Scientist: What surface does this nanobody cover on its target, bacterial ribonuclease HII?

The target sequence: MDVAFESPYWKKFQYICGVDEVGRGPLAGPVVAAAVIFDRYFEPSGILEQIDDSKALRHETRVLLSSEIKKQALSFSIAEISPEVIDEVNILQATFLAMNQAIEQLSPIPEFLLIDGNRFKTTLPIPFETVVKGDSKVFSIAAASIIAKVHRDNFMINLAERYPEYGFAQHFGYPTKAHIEAIKMFGRSKVHRKSFKLSCLGEK

The starting nanobody: QLQLVESGGGLVQAGGSMRLSCAASGSIIGYVMGWHRQAPGKQRELVAAIFKTVINYDDSVKGRFTISRDNTKNTVYLQMNSLKVEDTAVYYCARNKPSLPDFKYWGQGTQVTVSS

The two are predicted to dock like this:
């Protein structure tokens, strides 16, 4: 994956930030957003040439890429929004909160934002563009996707130590058959999203 | 509790200038500060916003309006030059934590009326 998408924007802006989230679909754990700035006219080399859609990458490759992105990025930030906050505001608003929290913590301040998806809301006075499937089109969004995915996976592995009955180390909170069966058996834990109703369990 | 108090509105002839002020009862450092306006029968729209050194203007006011702030006085300003009848509106000051996607704290507003 190259920086062809960012190249025209670097004519106008020095600090361009790619933003993505992970964890909108899980029944448990946080939604996580990452924000990444590369140097103006950054040229990917070595392992960074293998950056691709985070879902298409092998786990071992994602871990190596996450480490290398953190070394070579000018700046990056990660934000987590808890299940409790997701329940209070809903998943869409929690996603915006995670993204804005990641962006506002960056130094230098981004001059333009490239946001994965088709919806974004901010009060920050920074121009932005939403890019549908941006993690497959925009190098900095793909980099943010990898960082967010590795971070959230590690978060869920740590949760599995505290809540071993749900299988978080295998499914990362997603609604697998094993996860739904565990919820039937043990009920929802404190790290479950109580607002995420399961129709297969008769919840409504 | 945070209070935002706008001042400086009034009647002005087209082509004239006016400066609005917004005094905050608390710190504005590290917050997004914004000016919005609502013309009769229209939705409230962003006019200008400032966060640290970053500023954005609505296209309709770019080159004519300038947002600035004085962090020591917890005050935000809107300098409005080359005023047009279309600029007639109630102008609202707002403050927001930069992590929040919507402005939460609003002033009462100050009327700006531009006559031909």
């Amino acid at each position: 994956m190259d920086v062809a998408f960012e190249s025209p924007y670097w004519k106008k802006f020095q600090y361009i930030c790619g933003v993505d989230e992970v964890g909108r679909g899980p029944l448990a754990g946080p939604v996580v957003a990452a924000a990444v700035i590369f140097d103006r006219y950054f040229e990917p080399s070595g392992i960074l040439e293998q950056i691709d859609d985070s879902k298409a990458l092998r786990h071992e490759t994602r871990v190596l890429l996450s480490s290398e992105i953190k070394k070579q990025a000018l700046s990056f930030s990660i934000a987590e929004i808890s299940p409790e906050v997701i329940d209070e505001v809903n998943i869409l608003q929690a996603t915006f909160l995670a993204m804005n929290q990641a962006i506002e913590q960056l130094s230098p301040i981004p001059e333009f934002l490239l946001i994965d998806g088709n919806r974004f809301k901010t009060t920050l006075p920074i121009p932005f563009e939403t890019v549908v499937k941006g993690d497959s089109k925009v190098f900095s969004i793909a980099a943010a996707s990898i960082i967010a995915k590795v971070h959230r996976d590690n978060f869920m592995i740590n949760l599995a130590e505290r809540y071993p009955e749900y299988g978080f180390a295998q499914h990362f909170g997603y609604p697998t058959k094993a996860h739904i069966e565990a919820i039937k058996m043990f009920g929802r834990s404190k790290v479950h999203r109580k607002s995420f109703k399961l129709s297969c369990l008769g919840e409504k | 509790q945070l209070q935002l108090v706008e001042s400086g509105g009034g009647l002005v002839q087209a082509g004239g200038s006016m400066r609005l002020s917004c005094a905050a009862s608390g710190s504005i450092i590290g917050y997004v500060m914004g000016w919005h306006r609502q013309a009769p029968g229209k939705q409230r729209e962003l006019v200008a916003a400032i966060f640290k050194t970053v500023i954005n203007y609505d296209d309709s006011v770019k080159g004519r309006f300038t947002i600035s702030r004085d962090n020591t006085k917890n005050t935000v300003y809107l300098q409005m030059n080359s005023l047009k009848v279309e600029d007639t509106a109630v102008y609202y000051c707002a403050r927001n934590k930069p992590s929040l996607p919507d402005f939460k704290y609003w002033g009462q507003g100050t009327q700006v009326t531009v006559s031909s």

Colleague: It covers a helix and neighboring loops. The target's helix presents Phe96, Gln101 and Glu104, while the loops contribute Ile109, Lys121, Thr123, Leu124 and Pro125. The nanobody reaches them mainly through its CDR2 and CDR3 loops. Numbering is sequential along each chain, not an antibody scheme. All the structures, and every verdict on whether binding rises, falls or holds, are computed rather than measured.

Scientist: The first step is Phe51→Ala in CDR2, where the ring rests on the target's Leu124 and Pro125. What would you expect that to do to binding?

Colleague: Probably weaken it greatly. No reliable complex is predicted. Alanine leaves only a methyl group where a broad ring covers nonpolar surface, so it likely removes an anchor.

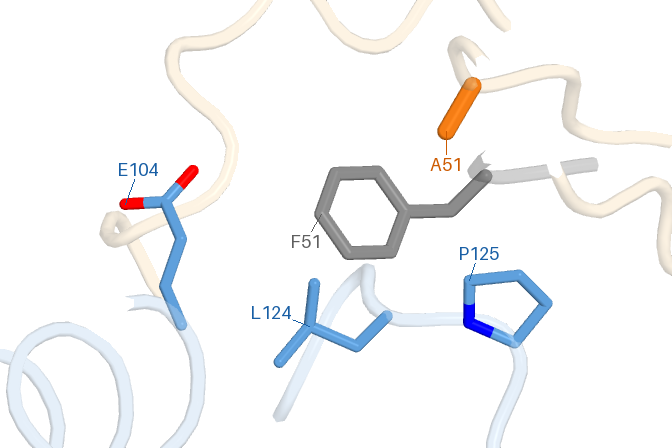
Phe51→Ala near Glu104, Leu124 and Pro125, with the old side chain gray, the new one orange and target residues blue. Here and below, any dashes link polar atoms that lie close in one sampled model; some don't hold up in repeat predictions, and the text doesn't count them.

Scientist: Binder Ile50 grazes the target's Pro125, and binder Leu100 makes a backbone hydrogen bond to target Thr123. Is Ile50→Val with Leu100→Val an upgrade?

Colleague: Yes, it's a predicted upgrade, and this becomes the parent sequence, on which further substitutions are made. Each smaller valine keeps its predecessor's contact, so the contacts don't explain the gain, and neither substitution can take sole credit.

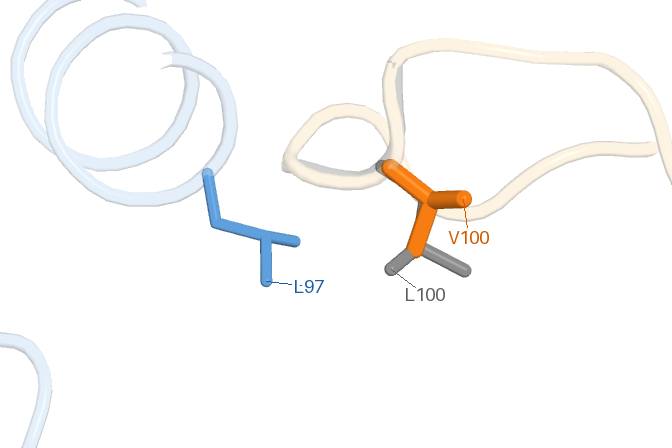
Leu100→Val beside the target's Leu97.

Scientist: In this parent, Phe51 touches the target's Glu104, Leu124 and Pro125, and Asp102 forms a salt bridge with target Lys121. Would you label Phe51→Val plus Asp102→Gln a gain, a loss or neutral?

Colleague: A large predicted loss, with no convincing placement on the target. Valine is hydrophobic but lacks the ring's reach, and neutral glutamine cannot form a salt bridge. Either could contribute.

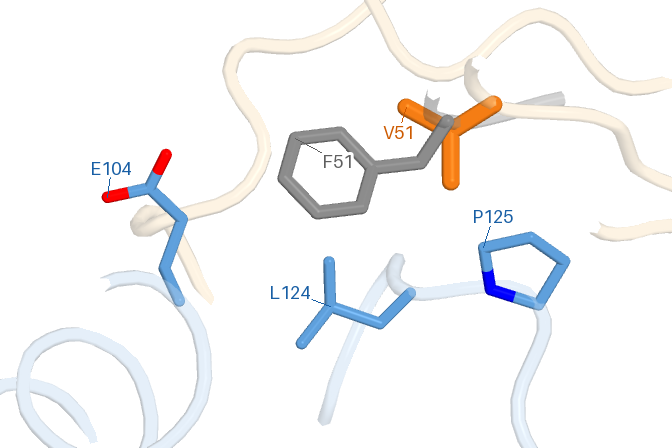
Phe51→Val with the target's Glu104, Leu124 and Pro125.

Scientist: The binder's Ala49 lightly brushes target Pro125, while its Pro98 lies against target Glu104. Hypothetically, would Ala49→Phe with Pro98→Asp make binding worse or better?

Colleague: Much worse, by prediction, and the binding position becomes uncertain. Aspartate may be repelled by Glu104, and phenylalanine may not fit alanine's space, but this step cannot separate the two.

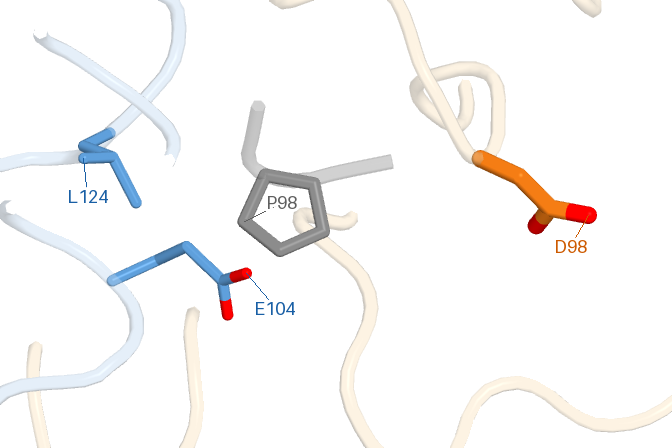
Pro98→Asp laid onto the parent's pose, near target Glu104 and Leu124.

Scientist: Binder Val100 holds target Thr123 through a backbone hydrogen bond. Is Val100→Trp deleterious?

Colleague: No, it is computed to be neutral, so the parent sequence keeps valine. Tryptophan preserves the bond and reaches the target's Leu97, while binder Asp102 adds packing against target Lys121. A backbone interaction may explain why quite different side chains fit here, and the extra contacts bring no clear benefit.

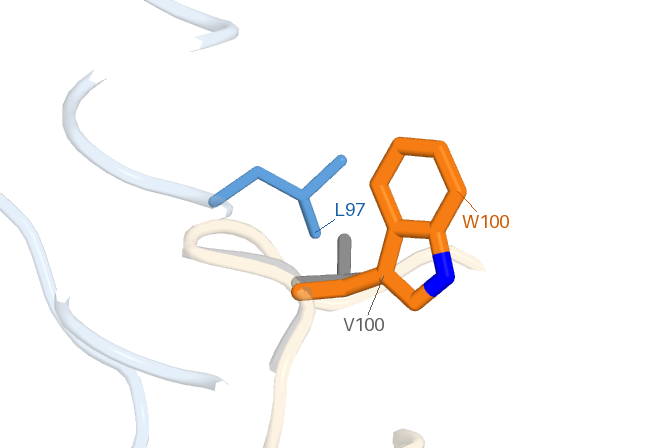
Val100→Trp beside the target's Leu97.

Scientist: Next door in CDR3, Pro101 sits against the target's Phe96 and Lys121. Does Pro101→Asp retain, exceed or fall short of the parent's binding?

Colleague: It is expected to fall far short, and no dependable bound arrangement emerges. Although a nearby lysine might seem to welcome aspartate, the substitution puts a charge beside an aromatic ring and removes proline's restraint on the backbone. Both are plausible costs.

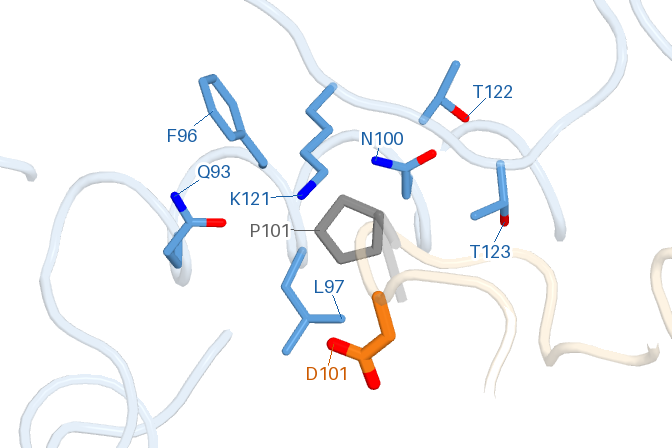
Pro101→Asp among target residues including Phe96, Leu97 and Lys121.

Scientist: Binder Val54 nestles against target Ile109 and Pro125, and binder Ser99 meets target Gln101. What should Val54→Glu with Ser99→Thr do to binding, if anything?

Colleague: Probably weaken it sharply, as the nanobody has no trustworthy placement. Glutamate is a poor match for that hydrophobic patch, and threonine's added methyl may crowd the helix. The blame could lie with either or both.

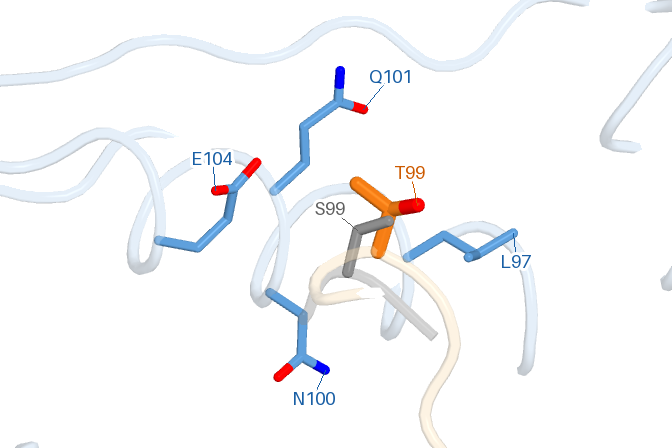
Ser99→Thr laid onto the parent's pose, near target Leu97, Asn100, Gln101 and Glu104.

Scientist: The binder's Asn96 touches and hydrogen-bonds to target Thr123, and its Pro101 still contacts target Phe96 and Lys121. Is Asn96→Gln with Pro101→Leu an upgrade?

Colleague: No, it's a steep predicted downgrade, too uncertain in structure to assign contacts. Glutamine keeps the amide but carries it one carbon farther out, which could spoil the hydrogen bond. Leucine could also loosen the loop.

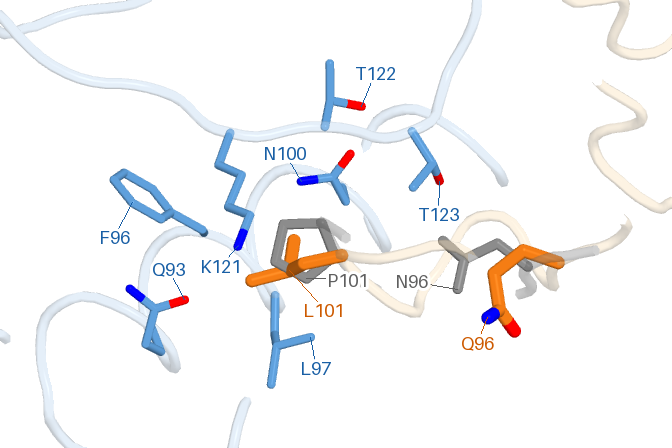
Asn96→Gln and Pro101→Leu, with target residues including Phe96, Lys121 and Thr123.

Scientist: Then take Pro101→Leu alone, at that same contact with target Phe96 and Lys121. Gain, loss or neutral?

Colleague: A predicted loss, though a milder one, which suggests Asn96→Gln adds harm in the pair. Leucine keeps both contacts and adds the target's Gln93 and Leu97. Binder Pro98 also reaches target Leu124, and binder Ser99 gains a backbone hydrogen bond to target Glu104. Those additions don't account for a loss; perhaps proline's control of loop shape matters more.

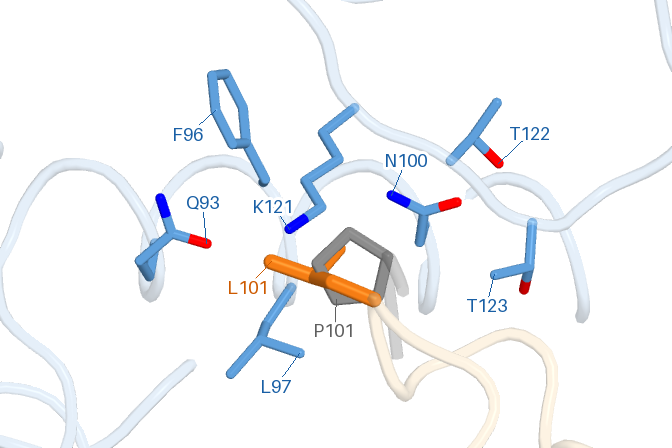
Pro101→Leu with target residues including Gln93, Phe96, Leu97 and Lys121.

Scientist: Back in CDR2, Lys52 leans on the target's Ile109, which binder Thr53 only skims. Would Lys52→Ala with Thr53→Ala bind worse or better?

Colleague: Far worse, according to the prediction, which yields no credible complex. Lysine's long hydrocarbon stem can cover an isoleucine in a way alanine cannot, and threonine may support the turn. Their separate contributions are unknown.

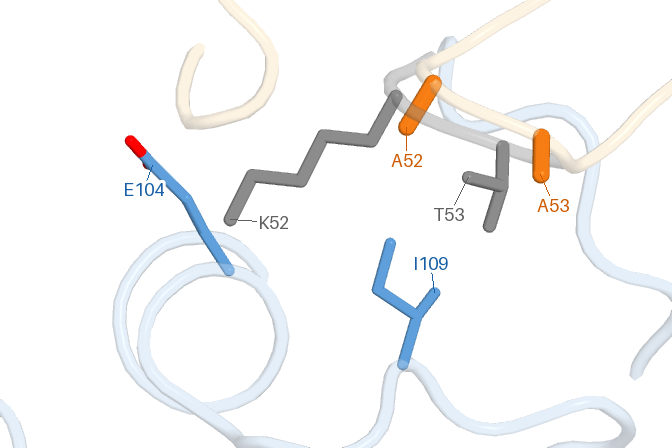
Lys52→Ala and Thr53→Ala near the target's Glu104 and Ile109.

Scientist: Phe103, in CDR3, rests against the target's Thr123. Is Phe103→Glu deleterious?

Colleague: No, it is predicted to be advantageous, and it joins the two valines in the parent sequence. The glutamate itself makes no lasting target contact. Elsewhere, binder Lys52 gains a hydrogen bond to the backbone of target Glu104, and binder Val54 and Pro98 reach target Ile126 and Asn100, respectively. Meanwhile, binder Val100 loses its bond to Thr123, and binder Pro101 leaves Phe96 and Lys121. The benefit seems indirect, perhaps a resettling of the loops once a water-loving side chain replaces the ring.

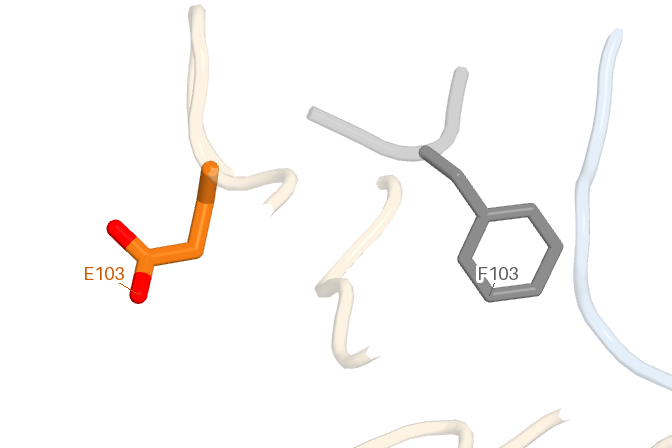
Phe103→Glu, with the old binder laid onto the new pose and no target residue close enough to draw.

Scientist: Binder Phe51 still lies across the target's Glu104, Leu124 and Pro125. Does Phe51→Tyr retain, exceed or fall short of the new parent's binding?

Colleague: It falls short in the prediction. Tyrosine keeps Leu124 and Pro125 but loses Glu104. Binder Lys97 gains a salt bridge to that glutamate, yet binder Lys52 loses its hydrogen bond there, and binder Val54 leaves target Ile109 and Ile126. The added hydroxyl probably nudges CDR2 out of place, so being aromatic seems insufficient.

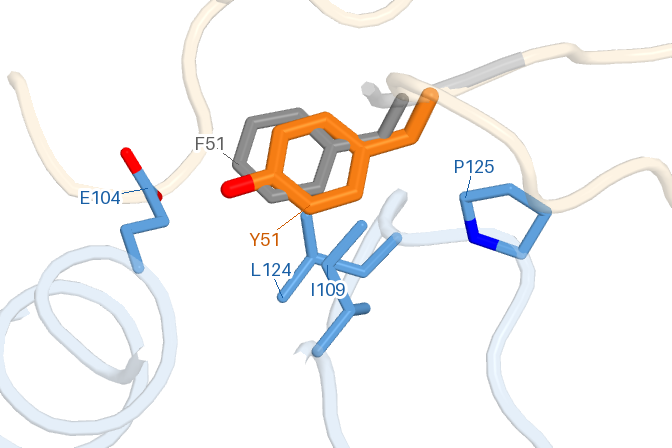
Phe51→Tyr with the target's Glu104, Ile109, Leu124 and Pro125.

Scientist: Binder Val50 has only a glancing contact with target Pro125. What would you expect from the reversal, Val50→Ile?

Colleague: Probably nothing. Computed binding is about the same, and valine stays. Isoleucine makes the same marginal contact, so either branched side chain seems to serve. This hints that Leu100→Val matters more in the earlier pair, although the surrounding sequence now differs.

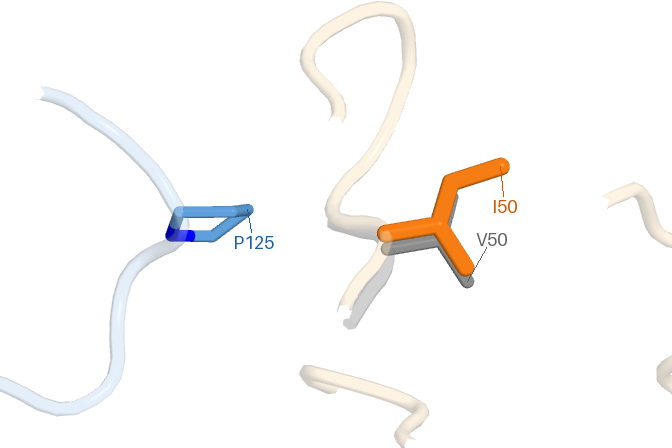
Val50→Ile beside the target's Pro125.

Scientist: Binder Pro101 now sits on the target's Val89 and Leu97. Is Pro101→Thr an upgrade?

Colleague: No, it's modelled as a severe downgrade, without a well-defined bound position. Threonine brings a hydroxyl to nonpolar neighbors and, like aspartate and leucine, lacks the ring that restricts the backbone. Lost loop shape would fit all three results.

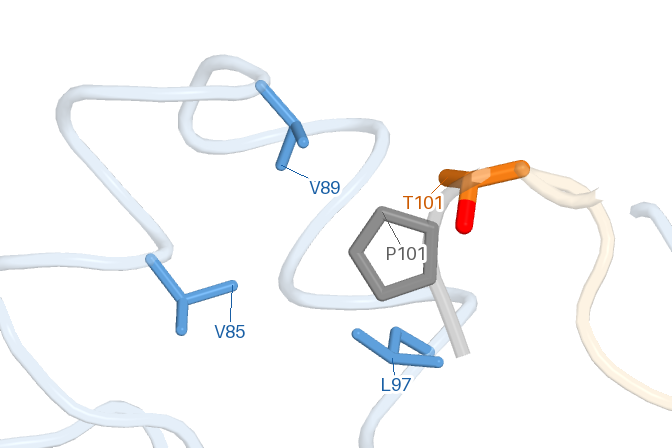
Pro101→Thr near the target's Val85, Val89 and Leu97.

Scientist: Binder Ser99 now touches target Asn100 and Gln101 and hydrogen-bonds to Glu104 through both backbone and side chain. Binder Phe51 covers Glu104, Leu124 and Pro125. How would you label Phe51→Tyr with Ser99→Thr?

Colleague: A heavy predicted loss, with no reliable fit to inspect. Tyrosine alone does less damage, so threonine probably adds to it. It retains a hydroxyl, but its branch may disturb the geometry that lets serine bond to Glu104.

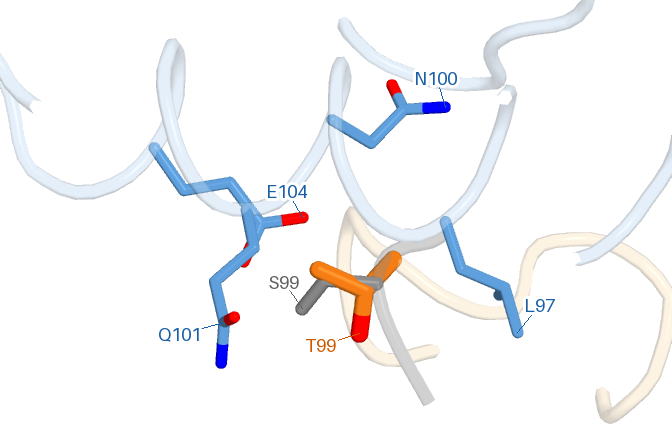
Ser99→Thr superimposed on the parent's pose, with target Leu97, Asn100, Gln101 and Glu104.

Scientist: Suppose Ser99→Thr comes with Pro101→Leu, altering the binder's contacts with target Glu104 and with Val89 and Leu97, respectively. Worse or better?

Colleague: Much worse is the prediction, and the nanobody finds no convincing seat. Crowding at the serine's position and lost rigidity at the proline's could compound. Threonine appears only alongside other substitutions, however, so its own cost remains uncertain.

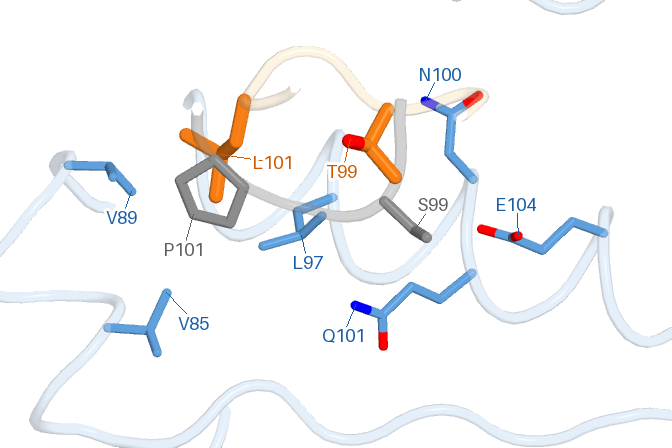
Ser99→Thr and Pro101→Leu, with target residues including Val89, Leu97, Gln101 and Glu104.

Scientist: Binder Val50 just reaches target Pro125, and binder Pro101 rests on target Val89 and Leu97. Does Val50→Pro with Pro101→Ala retain, exceed or fall short of the parent's binding?

Colleague: It is predicted to fall far short, leaving the complex unresolved. Proline at position 50 removes a backbone hydrogen-bond donor and could distort the strand entering CDR2. Alanine at 101 offers less surface and more flexibility. Either might be responsible.

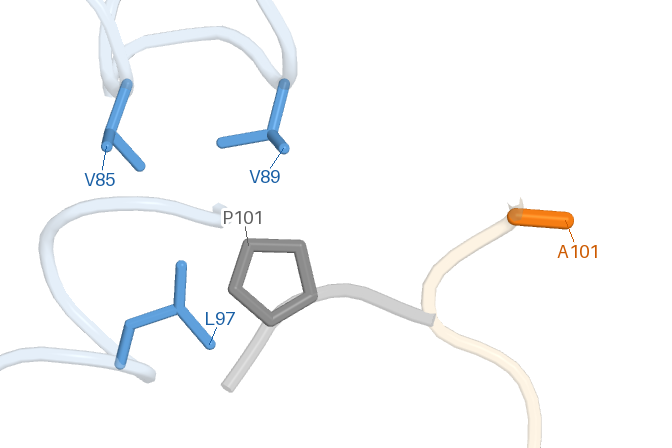
Pro101→Ala laid onto the parent's pose, near target Val85, Val89 and Leu97.

Scientist: Which design comes out best overall?

Colleague: The one carrying Ile50→Val, Leu100→Val and Phe103→Glu. It is predicted to bind better than the starting nanobody, and its interface is modelled with confidence.

Its sequence: QLQLVESGGGLVQAGGSMRLSCAASGSIIGYVMGWHRQAPGKQRELVAAVFKTVINYDDSVKGRFTISRDNTKNTVYLQMNSLKVEDTAVYYCARNKPSVPDEKYWGQGTQVTVSS

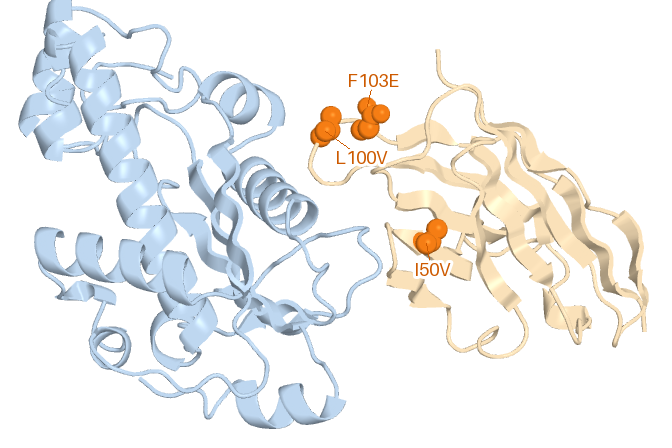
The whole final complex, with the target pale blue, the binder pale orange and side chains that differ from the start as orange spheres.

Scientist: So what does this target want from a binder?

Colleague: The predictions favor nonpolar cover over the target's Ile109, Leu124, Pro125 and Ile126. The binder supplies it with Val32, Val54, the stem of Lys52 and especially Phe51, where phenylalanine is preferred to both alanine and tyrosine. They also favor compact polar partners, with binder Asn96 bonding to target Thr123 and binder Ser99 to target Glu104, and prolines at binder positions 98 and 101 against the helical surface. Support is firmest for Phe51 and Pro101, since the others are either changed only in pairs or left untested.

The predictions argue against replacing those two residues and, more tentatively, against acidic side chains at binder positions 54 and 98 or larger ones at 96 and 99. There is more freedom elsewhere: position 50 accepts valine or isoleucine, 100 accepts valine or tryptophan, and 103 does better with a glutamate that stays off the target than with a phenylalanine that touches it. What they seem to favor is preserving the fit of the central side chains, rather than simply adding contacts.